Side-chain swaps in an antibody Fv against a DUF2604 protein

The target is a bacterial DUF2604 domain-containing protein: MKQPTETSKKAAGQATGSKNEVTFIIVVNGDPVSVVANLNAPLHTVIGKALAESGNVGQPQENWELKDAAGNVLDASKKIEGLGFAAGTKLFLSLKAGAAG

The starting Fv, numbered sequentially along each chain, is: VH: QVQLVQSGAEVKKPGSSVKVSCKASGGTFSGVSMSWVRQAPGQGLEWMGRIRPSSGYANYAQKFQGRVTITADKSTSTAYMELSSLRSEDTAVYYCARGSEEGEELLLVFAYWGQGTLVTVSS VL: DIQMTQSPSSVSASVGDRVTITCRASQGILSDVAWYQQTPGKAPKLLIYASDTLDSGVPSRFSGSGSGTDFTLTISSLQPEDFATYYCQQYLSRFRTFGPGTKVDIK

Structure prediction before any mutation:
């Protein structure tokens, strides 16, 4: 039996040549998951990956918002590269107000 | 404001199962994860696993994999922990615990705890 | 699993003393450590998260520091109500782990 681990949250994919990946720690309702994303992709690709990795299948992506540690809602249409995130950056994914009721 | 109220103490025989409940009030039930932590007499705290009620997704510490099942009922805002194949070393106080929605980082730590449920396993 | 150790296992101190408790992780955990206080017969209480951030209502005599693998909890002037056991906990992983605890006895 293989134990899942979060130790791979360190800066994977930034080590060699044309590497254009960044690793995030995405917190889904208090549940941290590691997500590797392409710097050339929009930030919303992180949302889809985090929901899949954390077992939130079938939940519409538009019902979720991504926030920084200060609680600021991020514009998920922006390209990741232009946002200046460091590897291992912690972002917070939660249902939008009113989405659950 | 958030309160976690657990079911009462239990006395069990070896080889049986126990199911402890944790009823939440205040805050949202689906906006957080609920963990279970146990403490044997005179010993430290031991994380057993957690559930995210919004999805029903649960993860367990390796030590308990195969013996523990954590579930949640959103309609009653209640989480459950069931431990099977009990042995004397399972005698412990079992706590439910969750984060706080008052800050993003606080979602990751145990800001609220239930009162604890003593489970005694004796032959 | 990320293993957490604590030292000392126990300490006896007088009211007004400075008490320092250390916690070490088996691998880097950034600043993802929390500290809990537990008095006998009670559930643990969150004191500090993110290594150095006091939870609301926690007295300022408590402080935390450290990053990577080495962390400390300091009580600057021990009070009678601080008699308790203190636990560190890593939360970098979804598989949380606690340190073994440090018992603080008041002389």
């Amino acid at each position: 039996m293989k134990q899942p681990t979060e130790t791979s949250k360190k800066a994977a994919g930034q080590a060699t040549g044309s590497k254009n990946e960044v690793t995030f720690i995405i917190v889904v309702n208090g549940d941290p998951v590691s997500v590797v994303a392409n710097l050339n992709a929009p930030l919303h690709t992180v949302i889809g990956k985090a929901l899949a990795e954390s077992g939130n299948v079938g939940q519409p992506q538009e019902n979720w918002e991504l926030k920084d540690a200060a609680g600021n809602v991020l514009d998920a249409s922006k390209k990741i590269e232009g946002l200046g995130f460091a590897a291992g950056t912690k972002l917070f994914l939660s249902l939008k107000a009113g989405a659950a009721g | 404001q958030v309160q976690l109220v657990q079911s009462g103490a239990e006395v069990k025989k070896p080889g049986s199962s126990v199911k402890v409940s944790c009823k939440a009030s205040g805050g949202t039930f689906s906006g957080v994860s609920m963990s279970w932590v146990r403490q044997a007499p005179g010993q430290g705290l031991e994380w057993m696993g957690r559930i995210r009620p919004s999805s029903g997704y649960a993860n367990y510490a390796q030590k308990f994999q195969g013996r523990v099942t954590i579930t949640a009922d959103k309609s009653t805002s209640t989480a459950y922990m069931e431990l099977s194949s009990l042995r004397s070393e399972d005698t412990a106080v079992y706590y439910c615990a969750r984060g706080s929605e008052e800050g993003e980082e606080l979602l990751l730590v145990f800001a609220y705890w239930g009162q604890g449920t003593l489970v005694t396993v004796s032959s | 699993d990320i293993q957490m150790t604590q030292s000392p296992s126990s300490v006896s101190a007088s009211v007004g003393d400075r008490v320092t408790i250390t916690c070490r992780a088996s691998q880097g955990i950034l600043s993802d450590v929390a500290w809990y206080q537990q008095t006998p017969g009670k559930a643990p209480k969150l004191l500090i998260y993110a290594s150095d951030t006091l939870d609301s209502g926690v007295p300022s005599r408590f402080s935390g520091s450290g990053s990577g693998t080495d962390f400390t909890l300091t009580i600057s002037s021990l009070q009678p109500e601080d008699f308790a056991t203190y636990y560190c906990q890593q939360y970098l992983s979804r598989f949380r782990t606690f340190g073994p605890g440090t018992k603080v006895d008041i002389k």

All structures and binding outcomes here are computed predictions, not measurements.

The first candidate swaps heavy-chain Ser33 to Gly, Arg52 to Lys and Leu108 to Phe. Set against the starting design, our reference, its predicted binding is far inferior. In the reference, Ser33 hydrogen-bonds to target Asn29, Arg52 pairs with target Asp31, and Leu108 rests on a patch including target Val27, Pro32 and Phe92. The candidate cannot be placed reliably, so no single swap can be blamed, and none is kept.

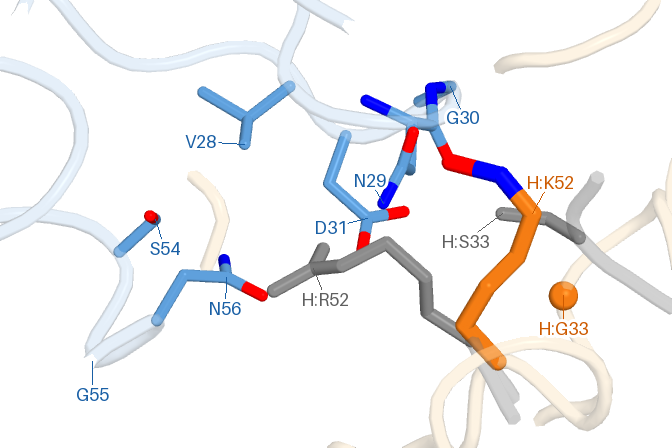
Heavy-chain Arg52 to Lys and Ser33 to Gly near target Asn29 and Asp31, with old side chains gray, new ones orange and target residues blue. Dashes in these pictures mark polar contacts in a single prediction; a bond that most other predictions lack is treated as absent in the text.

Owing to heavy-chain Arg50 to His and Tyr57 to Gln, the next modelled complex weakens, and the reference stays. His50 trades a salt bridge with target Asp31 for a hydrogen bond, while Gln57 still touches target Ser54. Heavy-chain Arg52 also loses its packing against target Val28 and Asn29, so the cost may be partly indirect.

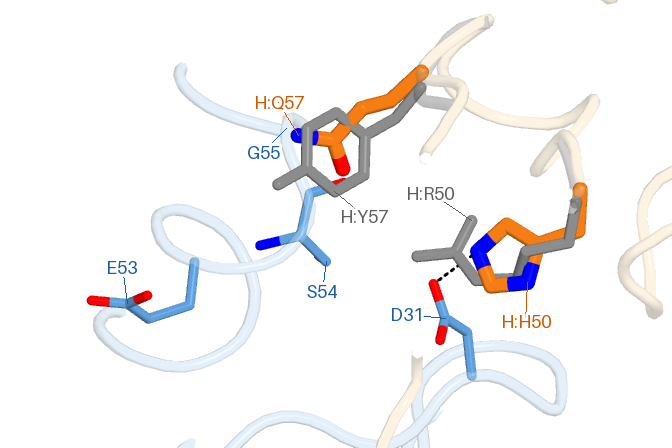
Heavy-chain Tyr57 to Gln and Arg50 to His near target Asp31 and Ser54.

With heavy-chain Gly31 to Lys, Glu104 to Gln and Leu107 to Gln installed, the Fv is predicted to bind better and becomes the reference. Gln104 gives up a salt bridge to target Lys67 but still lies against target Ala69, Gly71 and Phe92. Positions 31 and 107 only graze the target, before and after. A new salt bridge from light-chain Arg96 to target Asp31 may contribute to the gain.

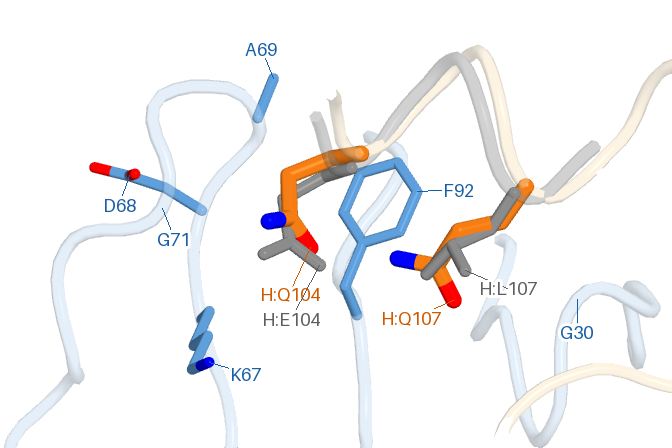
Heavy-chain Glu104 to Gln and Leu107 to Gln near target Gly30, Lys67 and Phe92.

A candidate with heavy-chain Arg50 to Asn and Tyr57 to Phe, plus light-chain Tyr91 to Gln, shows about the same computed binding as the reference and is not kept. In a shifted pose, Asn50 hydrogen-bonds to target Asp31, Phe57 packs as the tyrosine did, and Gln91 remains peripheral. The Arg50 salt bridge therefore looks replaceable.

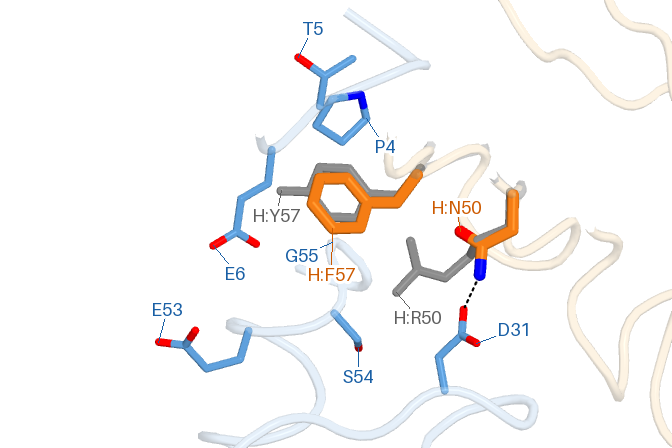
Heavy-chain Tyr57 to Phe and Arg50 to Asn near target Asp31 and Ser54, with the old binder overlaid on the new pose.

Swapping heavy-chain Lys31 to Asn and light-chain Asp32 to Trp greatly weakens the predicted complex, and both are dropped. No dependable pose emerges. Lys31 makes little contact in the reference, whereas Asp32 pairs with target Lys90, so replacing that charge with a bulky ring is the likelier cause.

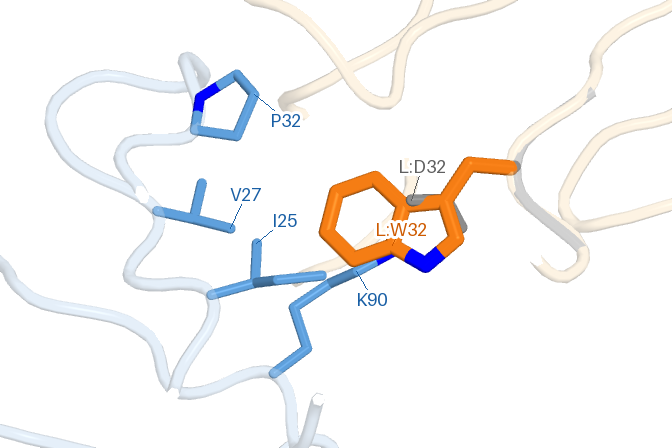
Light-chain Asp32 to Trp near target Ile25 and Lys90, with the candidate overlaid on the earlier pose.

With heavy-chain Arg52 to Gln and Tyr57 to Ala, the Fv is expected to be a superior binder and becomes the reference. Where arginine leaned on target Asn29 and Ser54, Gln52 hydrogen-bonds to target Asp31, Asn56 and the Val28 backbone. An amide both donates and accepts hydrogen bonds, which plausibly suits this polar site. Ala57 gives up most of the ring's contact with target Ser54 and Gly55, and its own effect is not isolated.

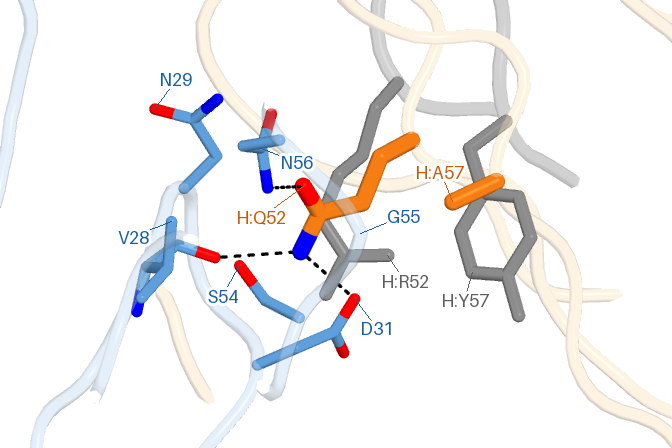
Heavy-chain Arg52 to Gln and Tyr57 to Ala near target Val28, Asp31 and Asn56.

Compared with this reference, the candidate carrying heavy-chain Ser33 to Thr and Gln104 to Pro has inferior predicted binding and is set aside. Thr33 still bonds to target Asn29 but loses the hydrogen bond to target Asp31, perhaps because its extra methyl group reorients the hydroxyl. Pro104 retains packing only with target Phe92.

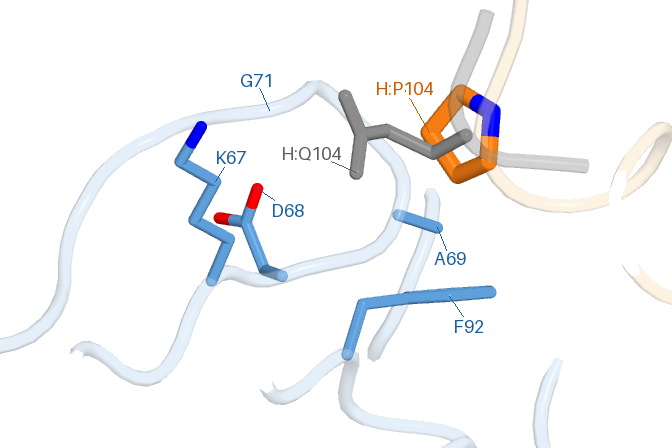
Heavy-chain Gln104 to Pro near target Ala69, Gly71 and Phe92.

Owing to heavy-chain Ser33 to Tyr and light-chain Arg94 to His, the modelled complex weakens sharply, and the reference stands. Ser33 had bonded to target Asn29 and Asp31, while Arg94 met target Pro32 and Glu53. Tyrosine may be too large for the serine's place, but there is no trustworthy pose to confirm it.

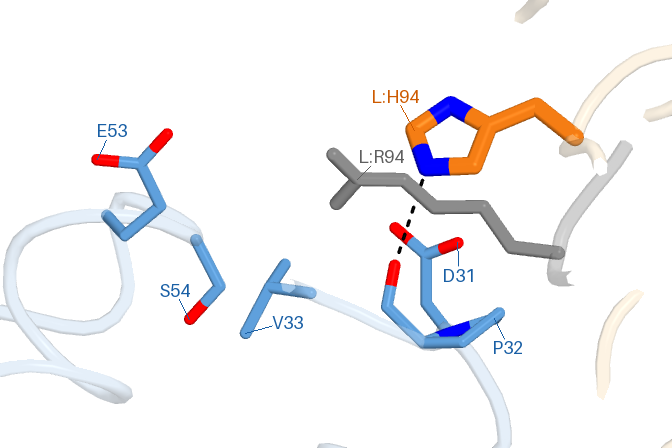
Light-chain Arg94 to His near target Pro32 and Glu53.

With heavy-chain Gln104 to Phe and light-chain Arg94 to Lys installed, the Fv is predicted to bind less well, so neither is kept. Phe104 touches target Lys67 in place of Ala69. Lys94 stays against target Pro32 but loses the salt bridge to target Glu53: conserving a charge need not conserve its pairing. Either swap could be responsible.

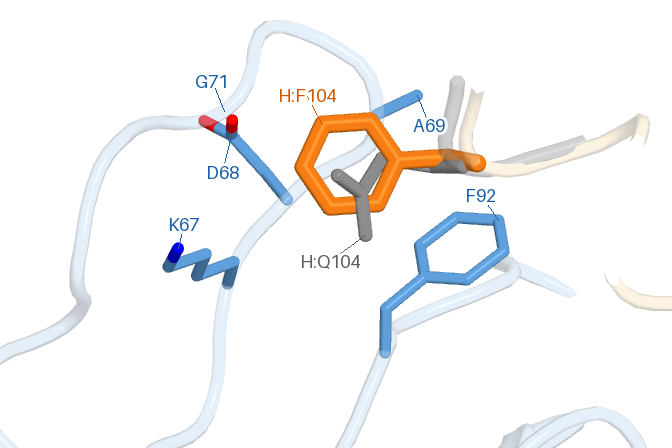
Heavy-chain Gln104 to Phe near target Lys67, Gly71 and Phe92.

The candidate with heavy-chain Gln107 to His and Leu108 to Lys falls far below the reference in computed binding and is discarded. Its placement is uncertain. Gln107 only skims the target, but Leu108 nestles against target Val27, Pro32 and Lys90. Lysine there would probably put a charge on a greasy patch, beside another positive charge.

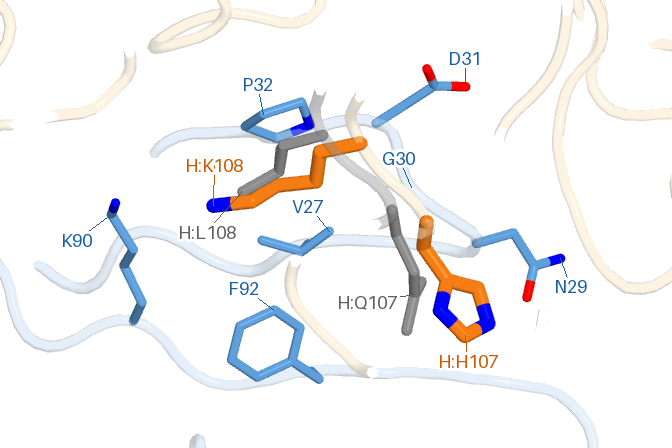
Heavy-chain Leu108 to Lys and Gln107 to His near target Val27, Pro32 and Lys90.

After heavy-chain Val32 to Gly and Gln104 to Leu, the predicted complex holds about as before, and the reference is unchanged. Position 32 remains marginal, and Leu104 packs only against target Phe92. Heavy-chain Ser33 loses its backbone bond to target Asn29, but heavy-chain Gln52 gains a bond there and light-chain Leu92 reaches target Ile25, which may compensate.

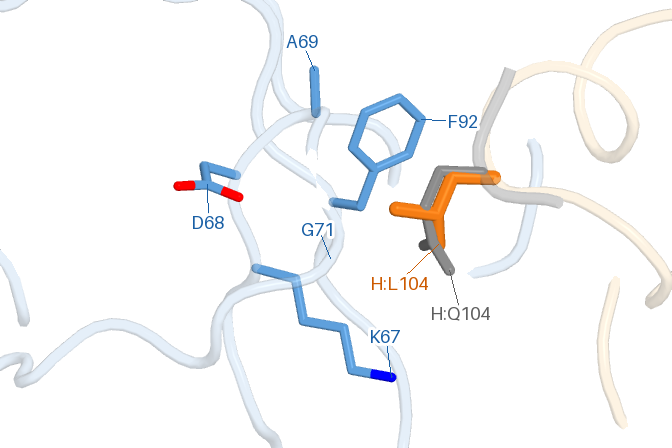
Heavy-chain Gln104 to Leu near target Ala69, Gly71 and Phe92.

With heavy-chain Arg50 to Gly and light-chain Tyr91 to Ile, the Fv is expected to be an equivalent binder and is not adopted. Gly50 abandons target Asp31, and Ile91 stays at the fringe. New contacts, including light-chain Arg94 against target Asp31, may offset the missing salt bridge.

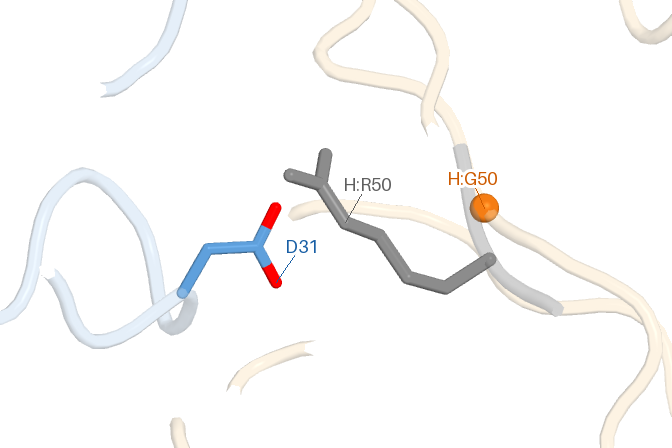
Heavy-chain Arg50 to Gly near target Asp31.

Set against the reference, the candidate with heavy-chain Ser55 to Thr and light-chain Arg94 to Ser has superior predicted binding and replaces it. Ser55 only packed against target Asn56, whereas Thr55 also hydrogen-bonds to it and reaches target Gln59 and Trp64. A hydroxyl paired with a methyl group seems to suit this mixed surface. Ser94 loses the salt bridge to target Glu53, while heavy-chain Ser33, Arg50 and Gln52 gain hydrogen bonds, so the credit may be shared.

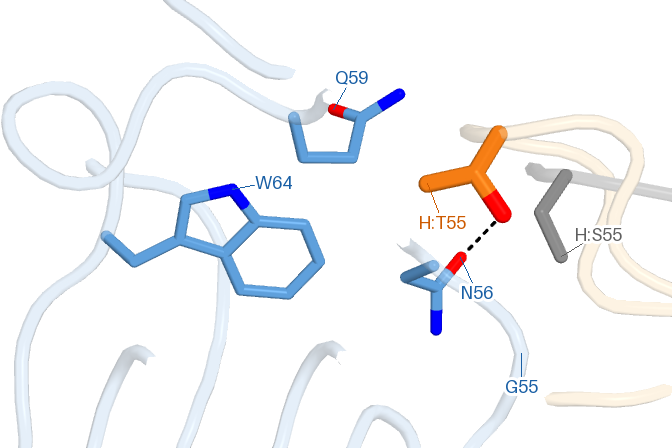
Heavy-chain Ser55 to Thr near target Asn56, Gln59 and Trp64.

Swapping heavy-chain Asn59 to Asp and light-chain Thr53 to Lys leaves the modelled complex about as strong as before, and neither is kept. Neither position contacts the target consistently, before or after, which probably explains why the new charges matter little.

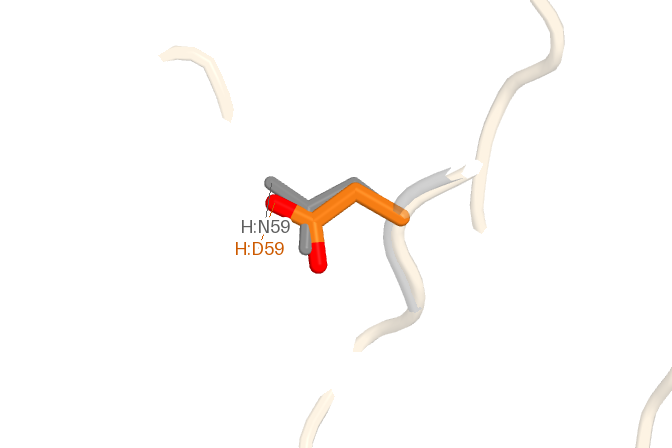
Heavy-chain Asn59 to Asp, with no target residue close enough to draw.

With heavy-chain Thr55 to Lys and light-chain Asp32 to Tyr installed, the Fv is predicted to be a far poorer binder, and the reference stays. The pose shifts. Lys55 bonds to the target Val57 backbone but loses the hydrogen bond to target Asn56 and the packing with Gln59 and Trp64. Tyr32 lies against target Ile25 and Lys90 but cannot form a salt bridge. Both losses plausibly count.

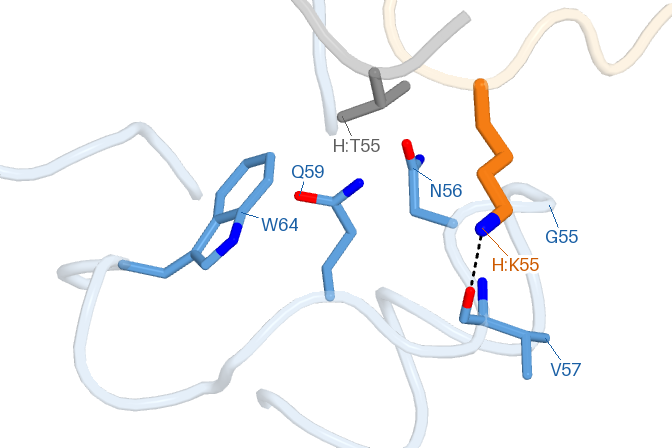
Heavy-chain Thr55 to Lys near target Asn56, Val57 and Trp64.

The candidate with heavy-chain Ser33 to Lys and Gln104 to Gly is computed to bind far worse than the reference and is dropped. Lys33 gains a salt bridge to target Asp31, yet the pose moves and heavy-chain Arg50, Gln52 and Ser54 lose hydrogen bonds. Gly104 scarcely reaches target Phe92. A new charge pair apparently cannot repay the disruption around it.

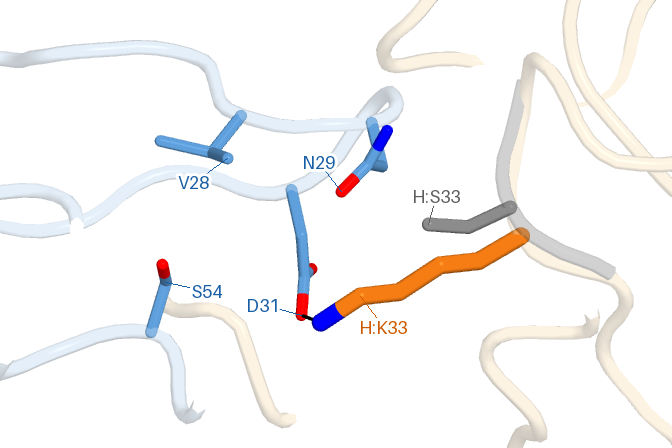
Heavy-chain Ser33 to Lys near target Asn29 and Asp31.

Owing to heavy-chain Ala57 to Tyr and Glu105 to Trp, the predicted complex weakens, and neither is carried forward. Tyr57 regains packing with target Ser54 and Gly55, and Trp105 spreads over target Ala69, Lys90 and Phe92. However, the Glu105 salt bridge to target Lys90 disappears, as do hydrogen bonds from heavy-chain Ser33, Arg50 and Gln52. These polar losses seem to outweigh the added packing.

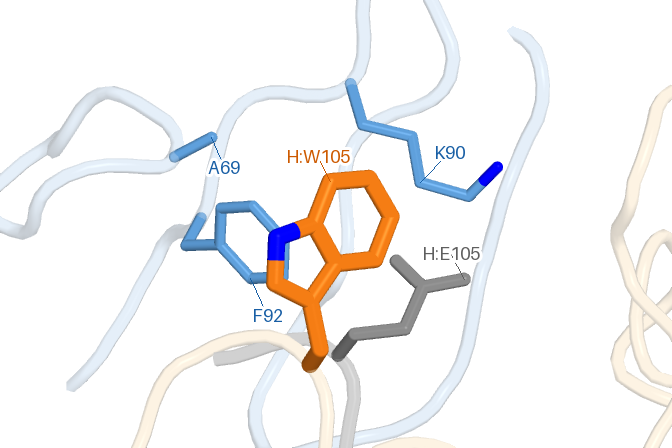
Heavy-chain Glu105 to Trp near target Ala69, Lys90 and Phe92.

The best design overall carries heavy-chain Gly31 to Lys, Arg52 to Gln, Ser55 to Thr, Tyr57 to Ala, Glu104 to Gln and Leu107 to Gln, plus light-chain Arg94 to Ser. It has a confidently modelled interface and is predicted to bind far better than the start: VH: QVQLVQSGAEVKKPGSSVKVSCKASGGTFSKVSMSWVRQAPGQGLEWMGRIQPSTGAANYAQKFQGRVTITADKSTSTAYMELSSLRSEDTAVYYCARGSEEGQELQLVFAYWGQGTLVTVSS VL: DIQMTQSPSSVSASVGDRVTITCRASQGILSDVAWYQQTPGKAPKLLIYASDTLDSGVPSRFSGSGSGTDFTLTISSLQPEDFATYYCQQYLSSFRTFGPGTKVDIK

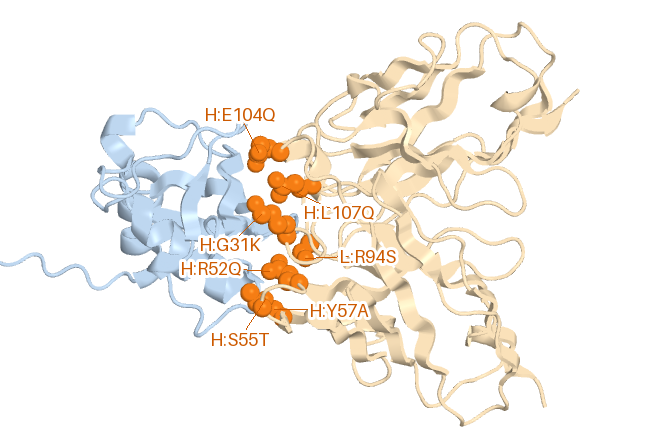
The final complex, with the target pale blue, the binder pale orange and side chains that differ from the start as orange spheres.

The predictions favor compact polar side chains around target Asn29, Asp31 and Asn56: serine at heavy-chain 33, glutamine at 52 and threonine at 55, supported by light-chain Arg96. They also favor leucine at heavy-chain 108 against target Val27 and Pro32, and acidic residues at heavy-chain 105 and light-chain 32 to pair with target Lys90. Heavy-chain 50 can do without arginine, and heavy-chain 104 accepts glutamine or leucine beside target Phe92. Because every swap came with others, these preferences remain inferences. They argue against replacing heavy-chain Ser33, putting a charge at heavy-chain 108, or trading the acids beside target Lys90 for aromatic rings.